# Recognition of a non-specific lipid-transfer protein by a nanobody

An aspartate projects from a glycine-rich helix of the target, a non-specific lipid-transfer protein from flowering plants (Mesangiospermae). Its small neighbours leave the helix backbone accessible to the binder, a nanobody.

Target sequence: MARSAALFAILFAFAWSAAPYAEGAITCGAVDSKIGPCVSYVMGKGPLPAGCCSGIRSLNSMAKSTPDRQQACNCLKSAAAKLPGLKVPLAAGLPGKCGVSLPYSISTSINCATVH

Starting nanobody: EVQLLESGGGLVQPGGSLRLSCAASGRTDDIYAMGWFRQAPGKGREFVATIIWLLGRTYYGDSVKGRFTISRDNSKNTAYLQMNSLRAEDTAVYYCAALDKYRVTDIGGDDYAYWGQGTQVTVSS

Predicted complex (target, then binder):
Amino acid sequence: MARSAALFAILFAFAWSAAPYAEGAITCGAVDSKIGPCVSYVMGKGPLPAGCCSGIRSLNSMAKSTPDRQQACNCLKSAAAKLPGLKVPLAAGLPGKCGVSLPYSISTSINCATVH
Amino acid sequence: EVQLLESGGGLVQPGGSLRLSCAASGRTDDIYAMGWFRQAPGKGREFVATIIWLLGRTYYGDSVKGRFTISRDNSKNTAYLQMNSLRAEDTAVYYCAALDKYRVTDIGGDDYAYWGQGTQVTVSS
């Protein structure tokens, strides 16, 4: 029992060492890191870079629970409101262009409390 | 082609305060975020703080939360780091850094596109 518990604790500790990267609740800092490459595109200022789609895909995979998806939605809504040159059709079309299915539209008007 | 110029470093006693400034020039439209890193002798670079330029959102390293405040000028060309309750372990060269909007990485990582020359902060009796 004690030796088996210690071995599981060691393996669990390694999982926790990796888990801090995955355990991070969705924060707007994580969202900002993932969407940064999209900003010029959604403002109509440049082409869609590959980093944008990989960022959206990564954000989608990080948001595994309803609270995570609602928080990601709130971070995106707040970011969109801060971009006065935002082209809404370009932002709304991003999931489709990137082959990602999001449970919400990227916009300034979405009700994130309805996201599940 | 973004140039960053830090100022405001110096010698201060424990518990004291300093304010760092970082003025950006050149292609400042390329900036996604501006922030500070620090490096003590013989140690790796440590994330201190960053501000997402257009959004105004701020992020802090764990060792400085509650003591340091990052802000930006209305001009959008200058960031400030207010450092309060300074400790001996805050002694380091502080580098201003800027993330390029075309090559955004982890905002807490040290792969920023542009760097200043550094300013020394020394906390000593």

All structures here are computed, and the effect of each substitution is likewise a prediction rather than a measurement. Numbering runs sequentially along each chain and follows no antibody scheme.

Initially, the nanobody's CDR2 loop surrounds that aspartate, target Asp32, with Ile52, Arg57 and Tyr59, while Leu54 and Leu55 meet target Leu83. Tyr32 in CDR1 and Val104 and Ile107 in CDR3 lie along the target from Gly29 to Pro37. Every substitution is in the nanobody, and each variant is made from, and compared with, the best design so far.

## Leu54→Lys + Arg103→Lys + Asp106→Asn

This combination is predicted to boost binding and is carried forward. Lys54 keeps the leucine's contact with target Leu83, and positions 103 and 106 in CDR3 remain peripheral. Nanobody Tyr32 settles against target Asp32, but the contacts offer no clear explanation.

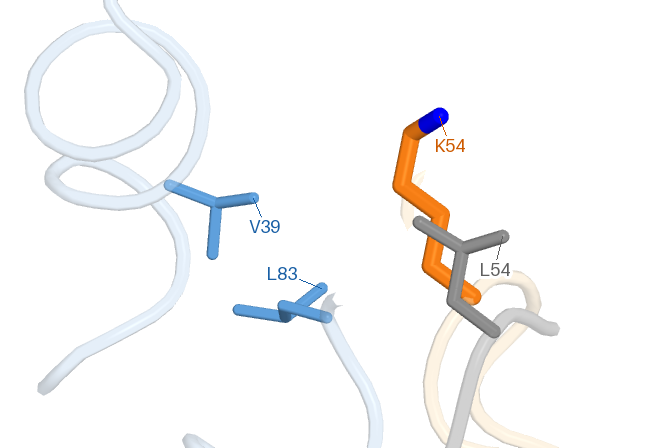
Leu54→Lys beside target Val39 and Leu83, with the old side chain gray, the new one orange and target residues blue. In every panel, a dashed line is a polar contact in that particular model; the discussion ignores those that don't recur across predictions.

## Tyr32→Phe + Tyr59→Pro + Ile107→Phe

Together these are predicted to diminish binding sharply, leaving no reliable pose. Both tyrosine hydroxyls disappear, plausibly taking with them hydrogen bonds to target Cys28, Gly29 and Asp32. Proline may also distort CDR2.

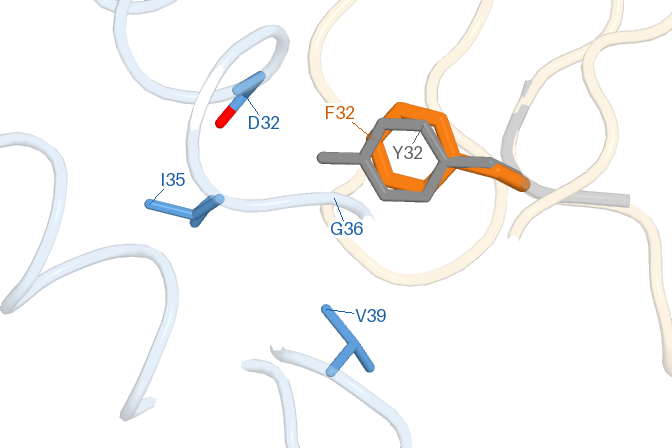
Tyr32→Phe, superimposed on the earlier pose, near target Asp32 and Gly36.

## Leu55→Val + Ile107→Pro

Predicted binding is greatly diminished, and the nanobody's placement becomes uncertain. Valine may be too short to reach target Ala79, Lys82 and Leu83. Proline lacks an amide hydrogen and could disrupt the backbone hydrogen bond from position 107 to target Ser33.

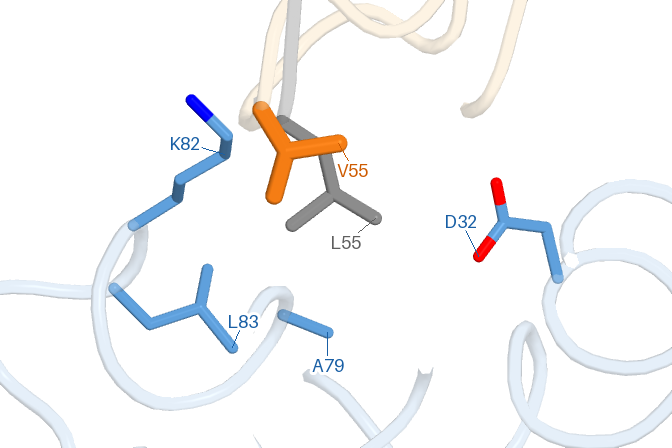
Leu55→Val, overlaid on the earlier pose, near target Ala79, Lys82 and Leu83.

## Leu55→Tyr + Arg57→Gly + Asn106→Tyr

These substitutions are predicted to diminish binding severely, and no dependable complex emerges. Glycine cannot supply Arg57's salt bridge to target Asp32 or its hydrogen bonds to target Cys75 and Ser78. Crowding by the new tyrosines could also contribute.

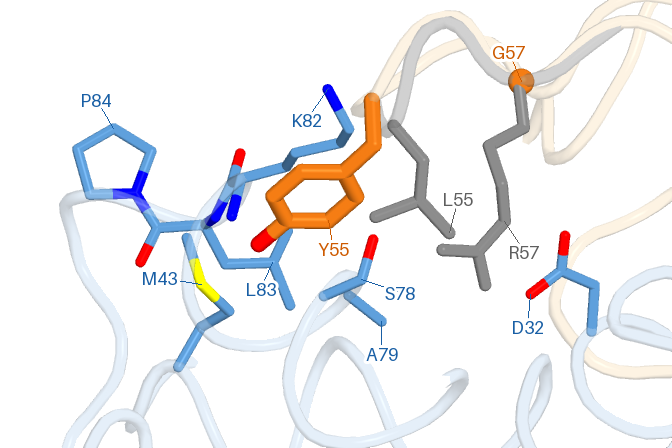
Leu55→Tyr + Arg57→Gly, placed on the earlier pose, near target Asp32, Ser78 and Leu83.

## Tyr59→Ile

This substitution alone is predicted to diminish binding greatly, with no trustworthy pose. The tyrosine covers target Cys28 and Gly29 and hydrogen-bonds to their backbone and to Asp32. A short, branched hydrocarbon apparently replaces neither the flat ring nor its polar tip.

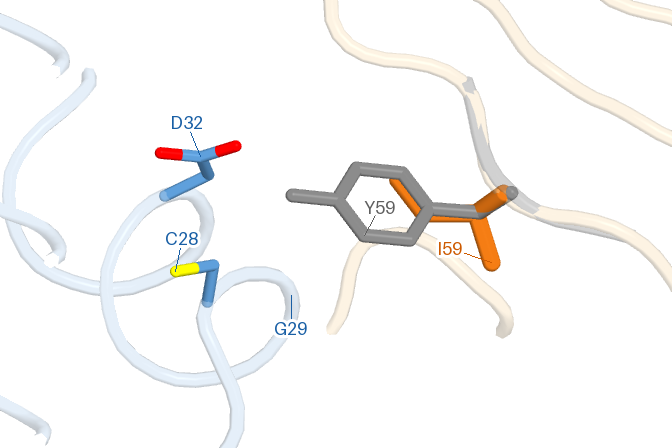
Tyr59→Ile, overlaid on the earlier pose, beside target Cys28, Gly29 and Asp32.

## Thr105→Gly

Removing this CDR3 side chain is predicted to boost binding, and the glycine is kept. Threonine only grazes target Ser33, and glycine only grazes Ser33 and Lys34, so the benefit may lie in the loop's freedom to adjust. Nanobody Tyr32 shifts its hydrogen bond from the backbone of target Asp32 to that of Ser33 and now meets Pro37.

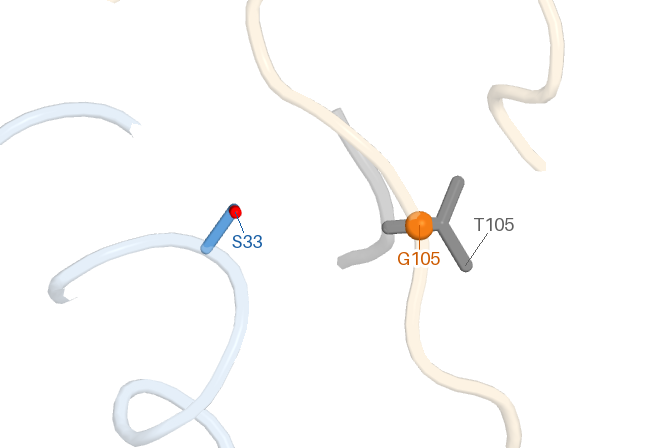
Thr105→Gly beside target Ser33.

## Val104→Ala + Gly108→Phe

The pair is predicted to boost binding and joins the best design so far. Val104 by now rests against target Lys34, Gly51, Ser54 and Gly55, of which alanine retains only Lys34. Phe108 adds contact with target Gly29, and the hydrogen bond to target Lys34 passes from nanobody Asn106 to the Gly105 backbone. Either substitution could be responsible.

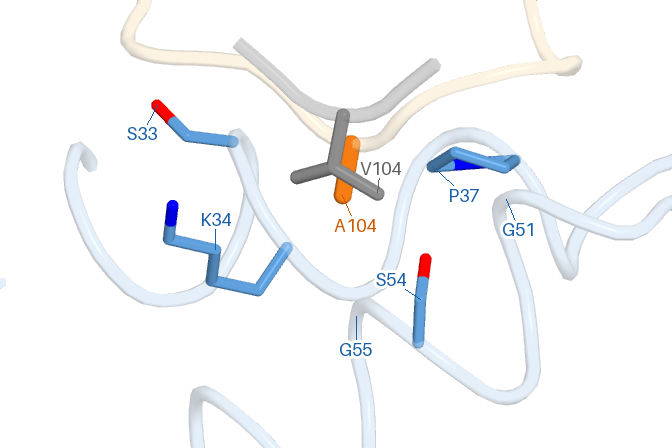
Val104→Ala among target Lys34, Gly51, Ser54 and Gly55.

## Tyr102→Phe

Predicted binding is essentially unchanged, so tyrosine stays. It merely brushes target Ala50 and Gly51, whereas phenylalanine makes a main-chain hydrogen bond with Gly51. The hydroxyl at this CDR3 position seems to matter little.

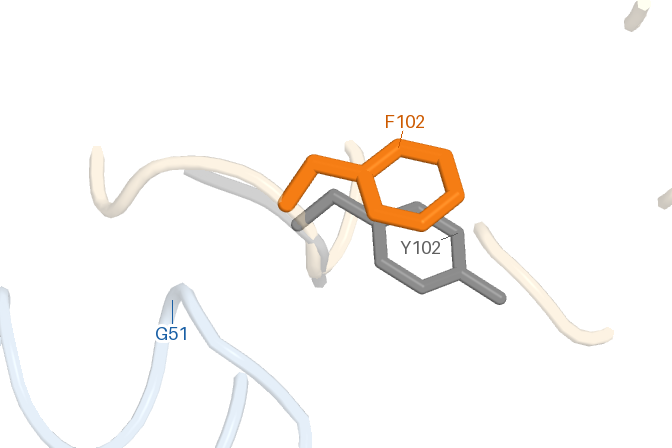
Tyr102→Phe beside target Gly51.

## Tyr32→Gln + Lys103→Leu

This pair is predicted to diminish binding markedly. Glutamine still reaches target Gly36 and Pro37 but gives up the tyrosine's contacts with Ser33, while position 103 stays marginal. Backbone hydrogen bonds from CDR3 to target Gly51 and Lys34 also vanish, suggesting that the loop is unseated.

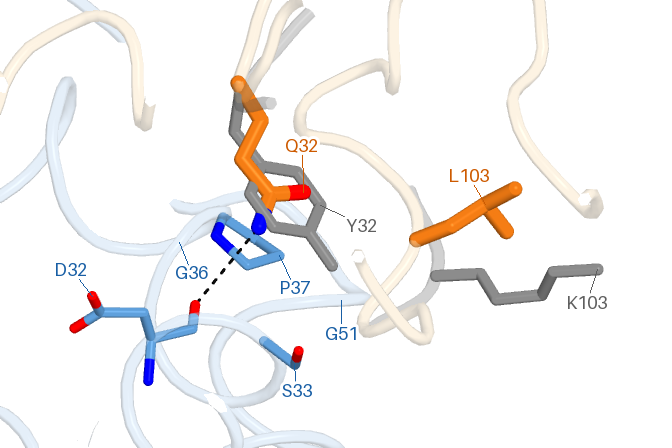
Tyr32→Gln + Lys103→Leu near target Ser33, Gly36, Pro37 and Gly51.

## Tyr32→Arg + Ala104→His + Gly105→Gln

Binding is predicted to diminish in this variant. Arg32 hydrogen-bonds to the target backbone, and His104 gains contacts, including a hydrogen bond to target Ser54. However, position 105 loses its bond to target Lys34, and nanobody Lys101 releases target Pro37, Pro49 and Gly51. The losses appear to outweigh the gains.

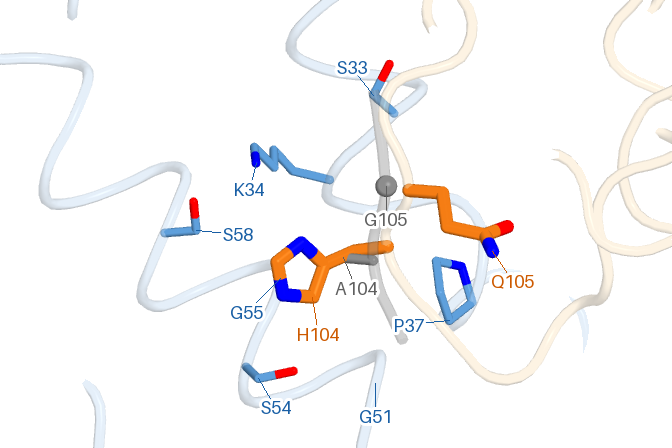
Ala104→His + Gly105→Gln near target Ser33, Lys34 and Ser54.

## Tyr59→Phe

Deleting the hydroxyl is predicted to diminish binding. The ring still covers target Cys28, Gly29 and Asp32, but the hydrogen bonds to Cys28 and Asp32 are gone. The penalty is milder than with isoleucine earlier, which suggests that both ring and hydroxyl contribute.

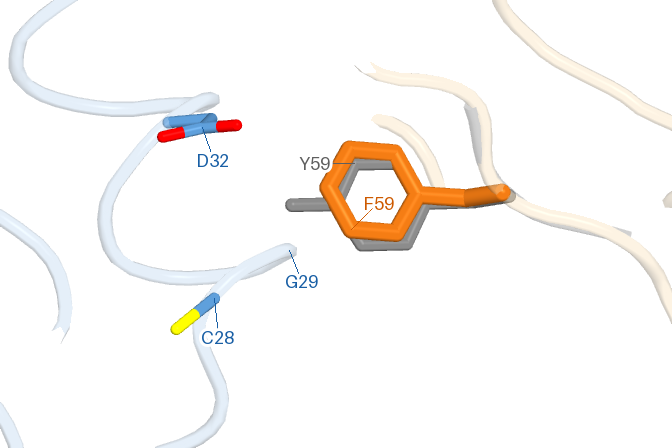
Tyr59→Phe beside target Cys28, Gly29 and Asp32.

## Leu55→Arg + Tyr59→Thr + Gly105→Asp

Modelled binding diminishes steeply, and the pose is unresolved. Possible causes include a charge against nonpolar target Ala79 and Leu83, the missing ring at 59, and a side chain where the glycine backbone approaches target Lys34.

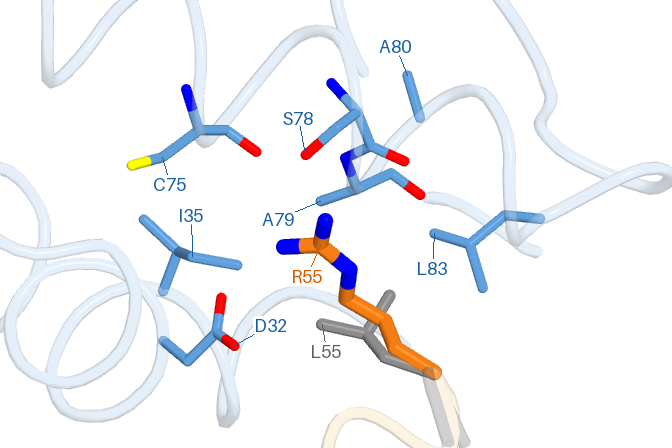
Leu55→Arg, superimposed on the earlier pose, near target Asp32, Ala79 and Leu83.

## Lys101→Tyr + Asn106→Gln + Ile107→Tyr

These CDR3 substitutions are predicted to diminish binding strongly. Backbone bonds to target Gly51 and Ser33 survive, and position 106 stays peripheral. Yet Tyr101 loses target Pro49, Tyr107 leans on target Ala30 instead of Ser33, and nanobody Arg57 loses its bond to target Cys75. The added bulk may shift the whole interface.

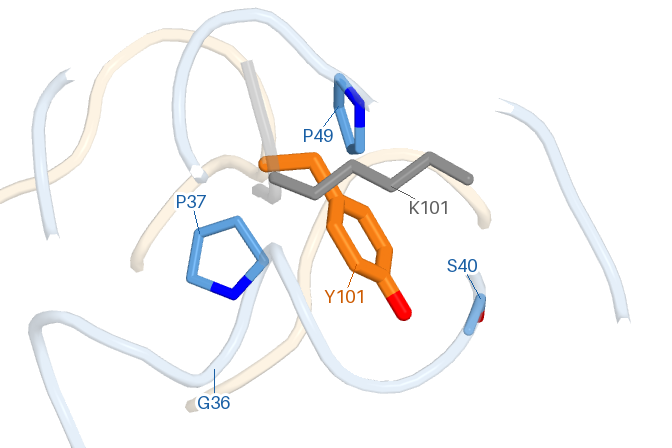
Lys101→Tyr near target Pro37, Ser40 and Pro49.

## Leu55→Phe + Tyr59→Trp

Enlarging both CDR2 residues is predicted to diminish binding greatly, without a credible pose. Tryptophan probably cannot reproduce the tyrosine's bonds to target Cys28 and Asp32, and phenylalanine may crowd target Ala79 and Leu83.

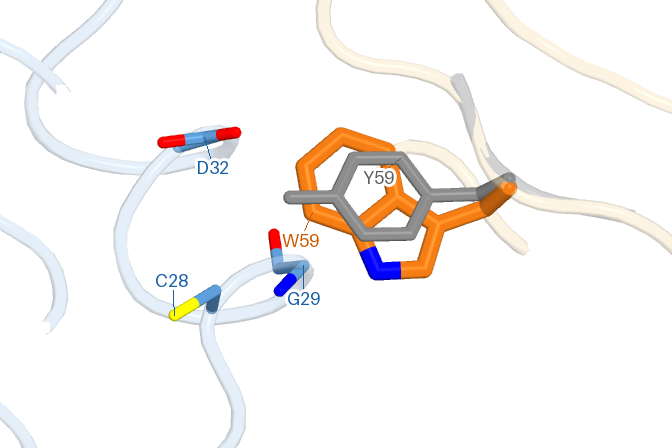
Tyr59→Trp, placed on the earlier pose, beside target Cys28, Gly29 and Asp32.

## Lys54→Leu + Tyr102→Asp

These substitutions are predicted to boost binding, and both are retained. The restored leucine touches target Ser40 as well as Val39, Asp102 forms a main-chain bond with target Gly51, and nanobody Lys101 gains a hydrogen bond to target Ser40. Phe102 makes the same main-chain bond without benefit, so that bond alone is an unlikely explanation.

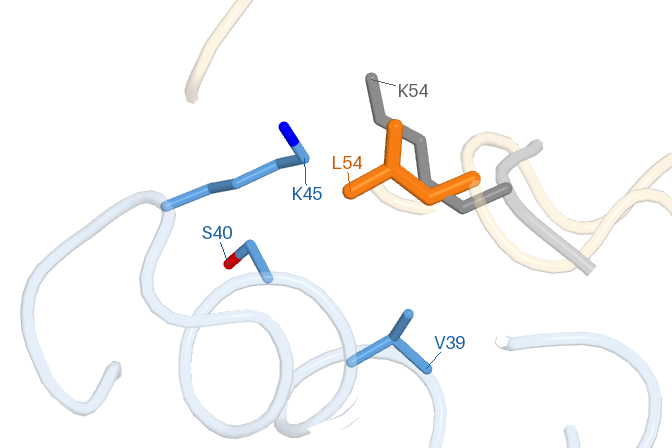
Lys54→Leu near target Val39, Ser40 and Lys45.

## Tyr59→Met + Ala104→Val

Here predicted binding is heavily diminished. Methionine retains only target Gly29, forfeiting Cys28 and Asp32. Valine recovers its broader contacts, but nanobody Gly105 loses its bond to target Lys34. Other variants at 59 implicate the methionine, though valine may share the blame.

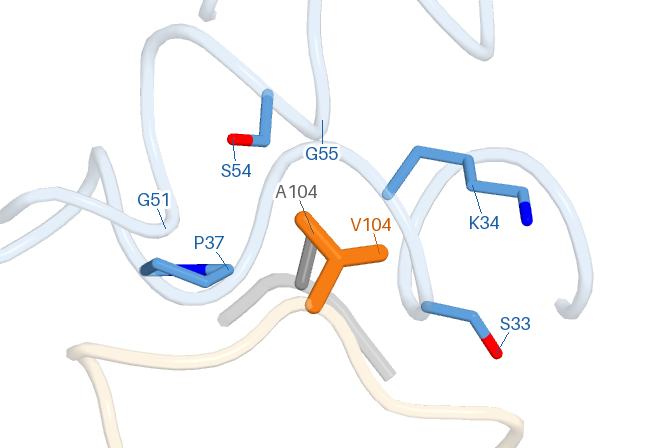
Ala104→Val among target Lys34, Gly51, Ser54 and Gly55.

## Arg57→Gln + Gly105→Thr

The two together are predicted to diminish binding sharply. Neutral glutamine only skims target Asp32 and Lys82, losing the salt bridge and the bonds to target Cys75 and Ser78. Thr105 lacks the glycine's backbone bond to target Lys34, so both may contribute.

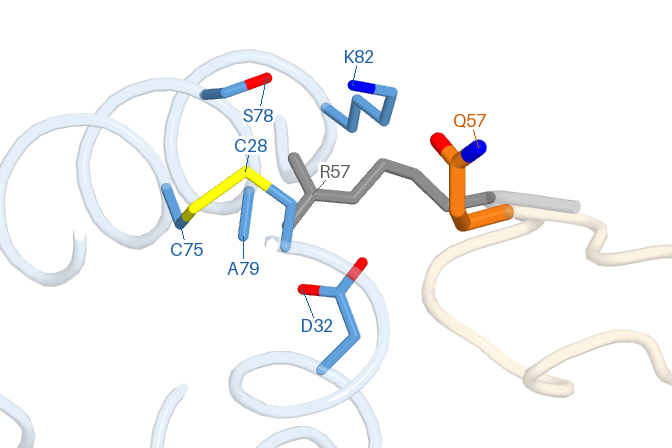
Arg57→Gln near target Asp32, Cys75, Ser78 and Lys82.

## The resulting design

The best design overall: EVQLLESGGGLVQPGGSLRLSCAASGRTDDIYAMGWFRQAPGKGREFVATIIWLLGRTYYGDSVKGRFTISRDNSKNTAYLQMNSLRAEDTAVYYCAALDKDKAGNIFGDDYAYWGQGTQVTVSS

It carries Tyr102→Asp + Arg103→Lys + Val104→Ala + Thr105→Gly + Asp106→Asn + Gly108→Phe, all in CDR3, with position 54 back to leucine. Together these are predicted to boost binding greatly over the start, and the interface is modelled with confidence.

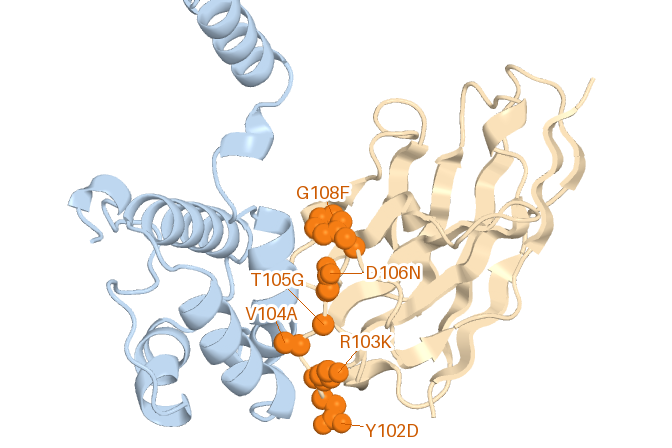
The whole complex, with the target pale blue, the nanobody pale orange and side chains that differ from the start as orange spheres.

## What this target wants from a binder

The predictions favor a precise polar arrangement around target Asp32. Nanobody position 59 calls for tyrosine, with its ring over the helix and its hydroxyl hydrogen-bonded. Arginine at 57 supplies the opposite charge and links to target Cys75 and Ser78. Nanobody leucines at 54 and 55, Tyr32 and Ile107 cover the adjoining surface, although these, like Arg57, are only varied in combination.

In CDR3, the predictions favor an approach by the backbone to target Ser33, Lys34 and Gly51. Glycine at 105 is the one gain seen in isolation. Lys101, a small residue at 104 and phenylalanine at 108 accompany it in the best model. The predictions argue against replacing Tyr59, neutralizing Arg57, putting proline in the contact loops, or adding bulk where CDR3 lies close to the target, even when the larger side chain makes new contacts.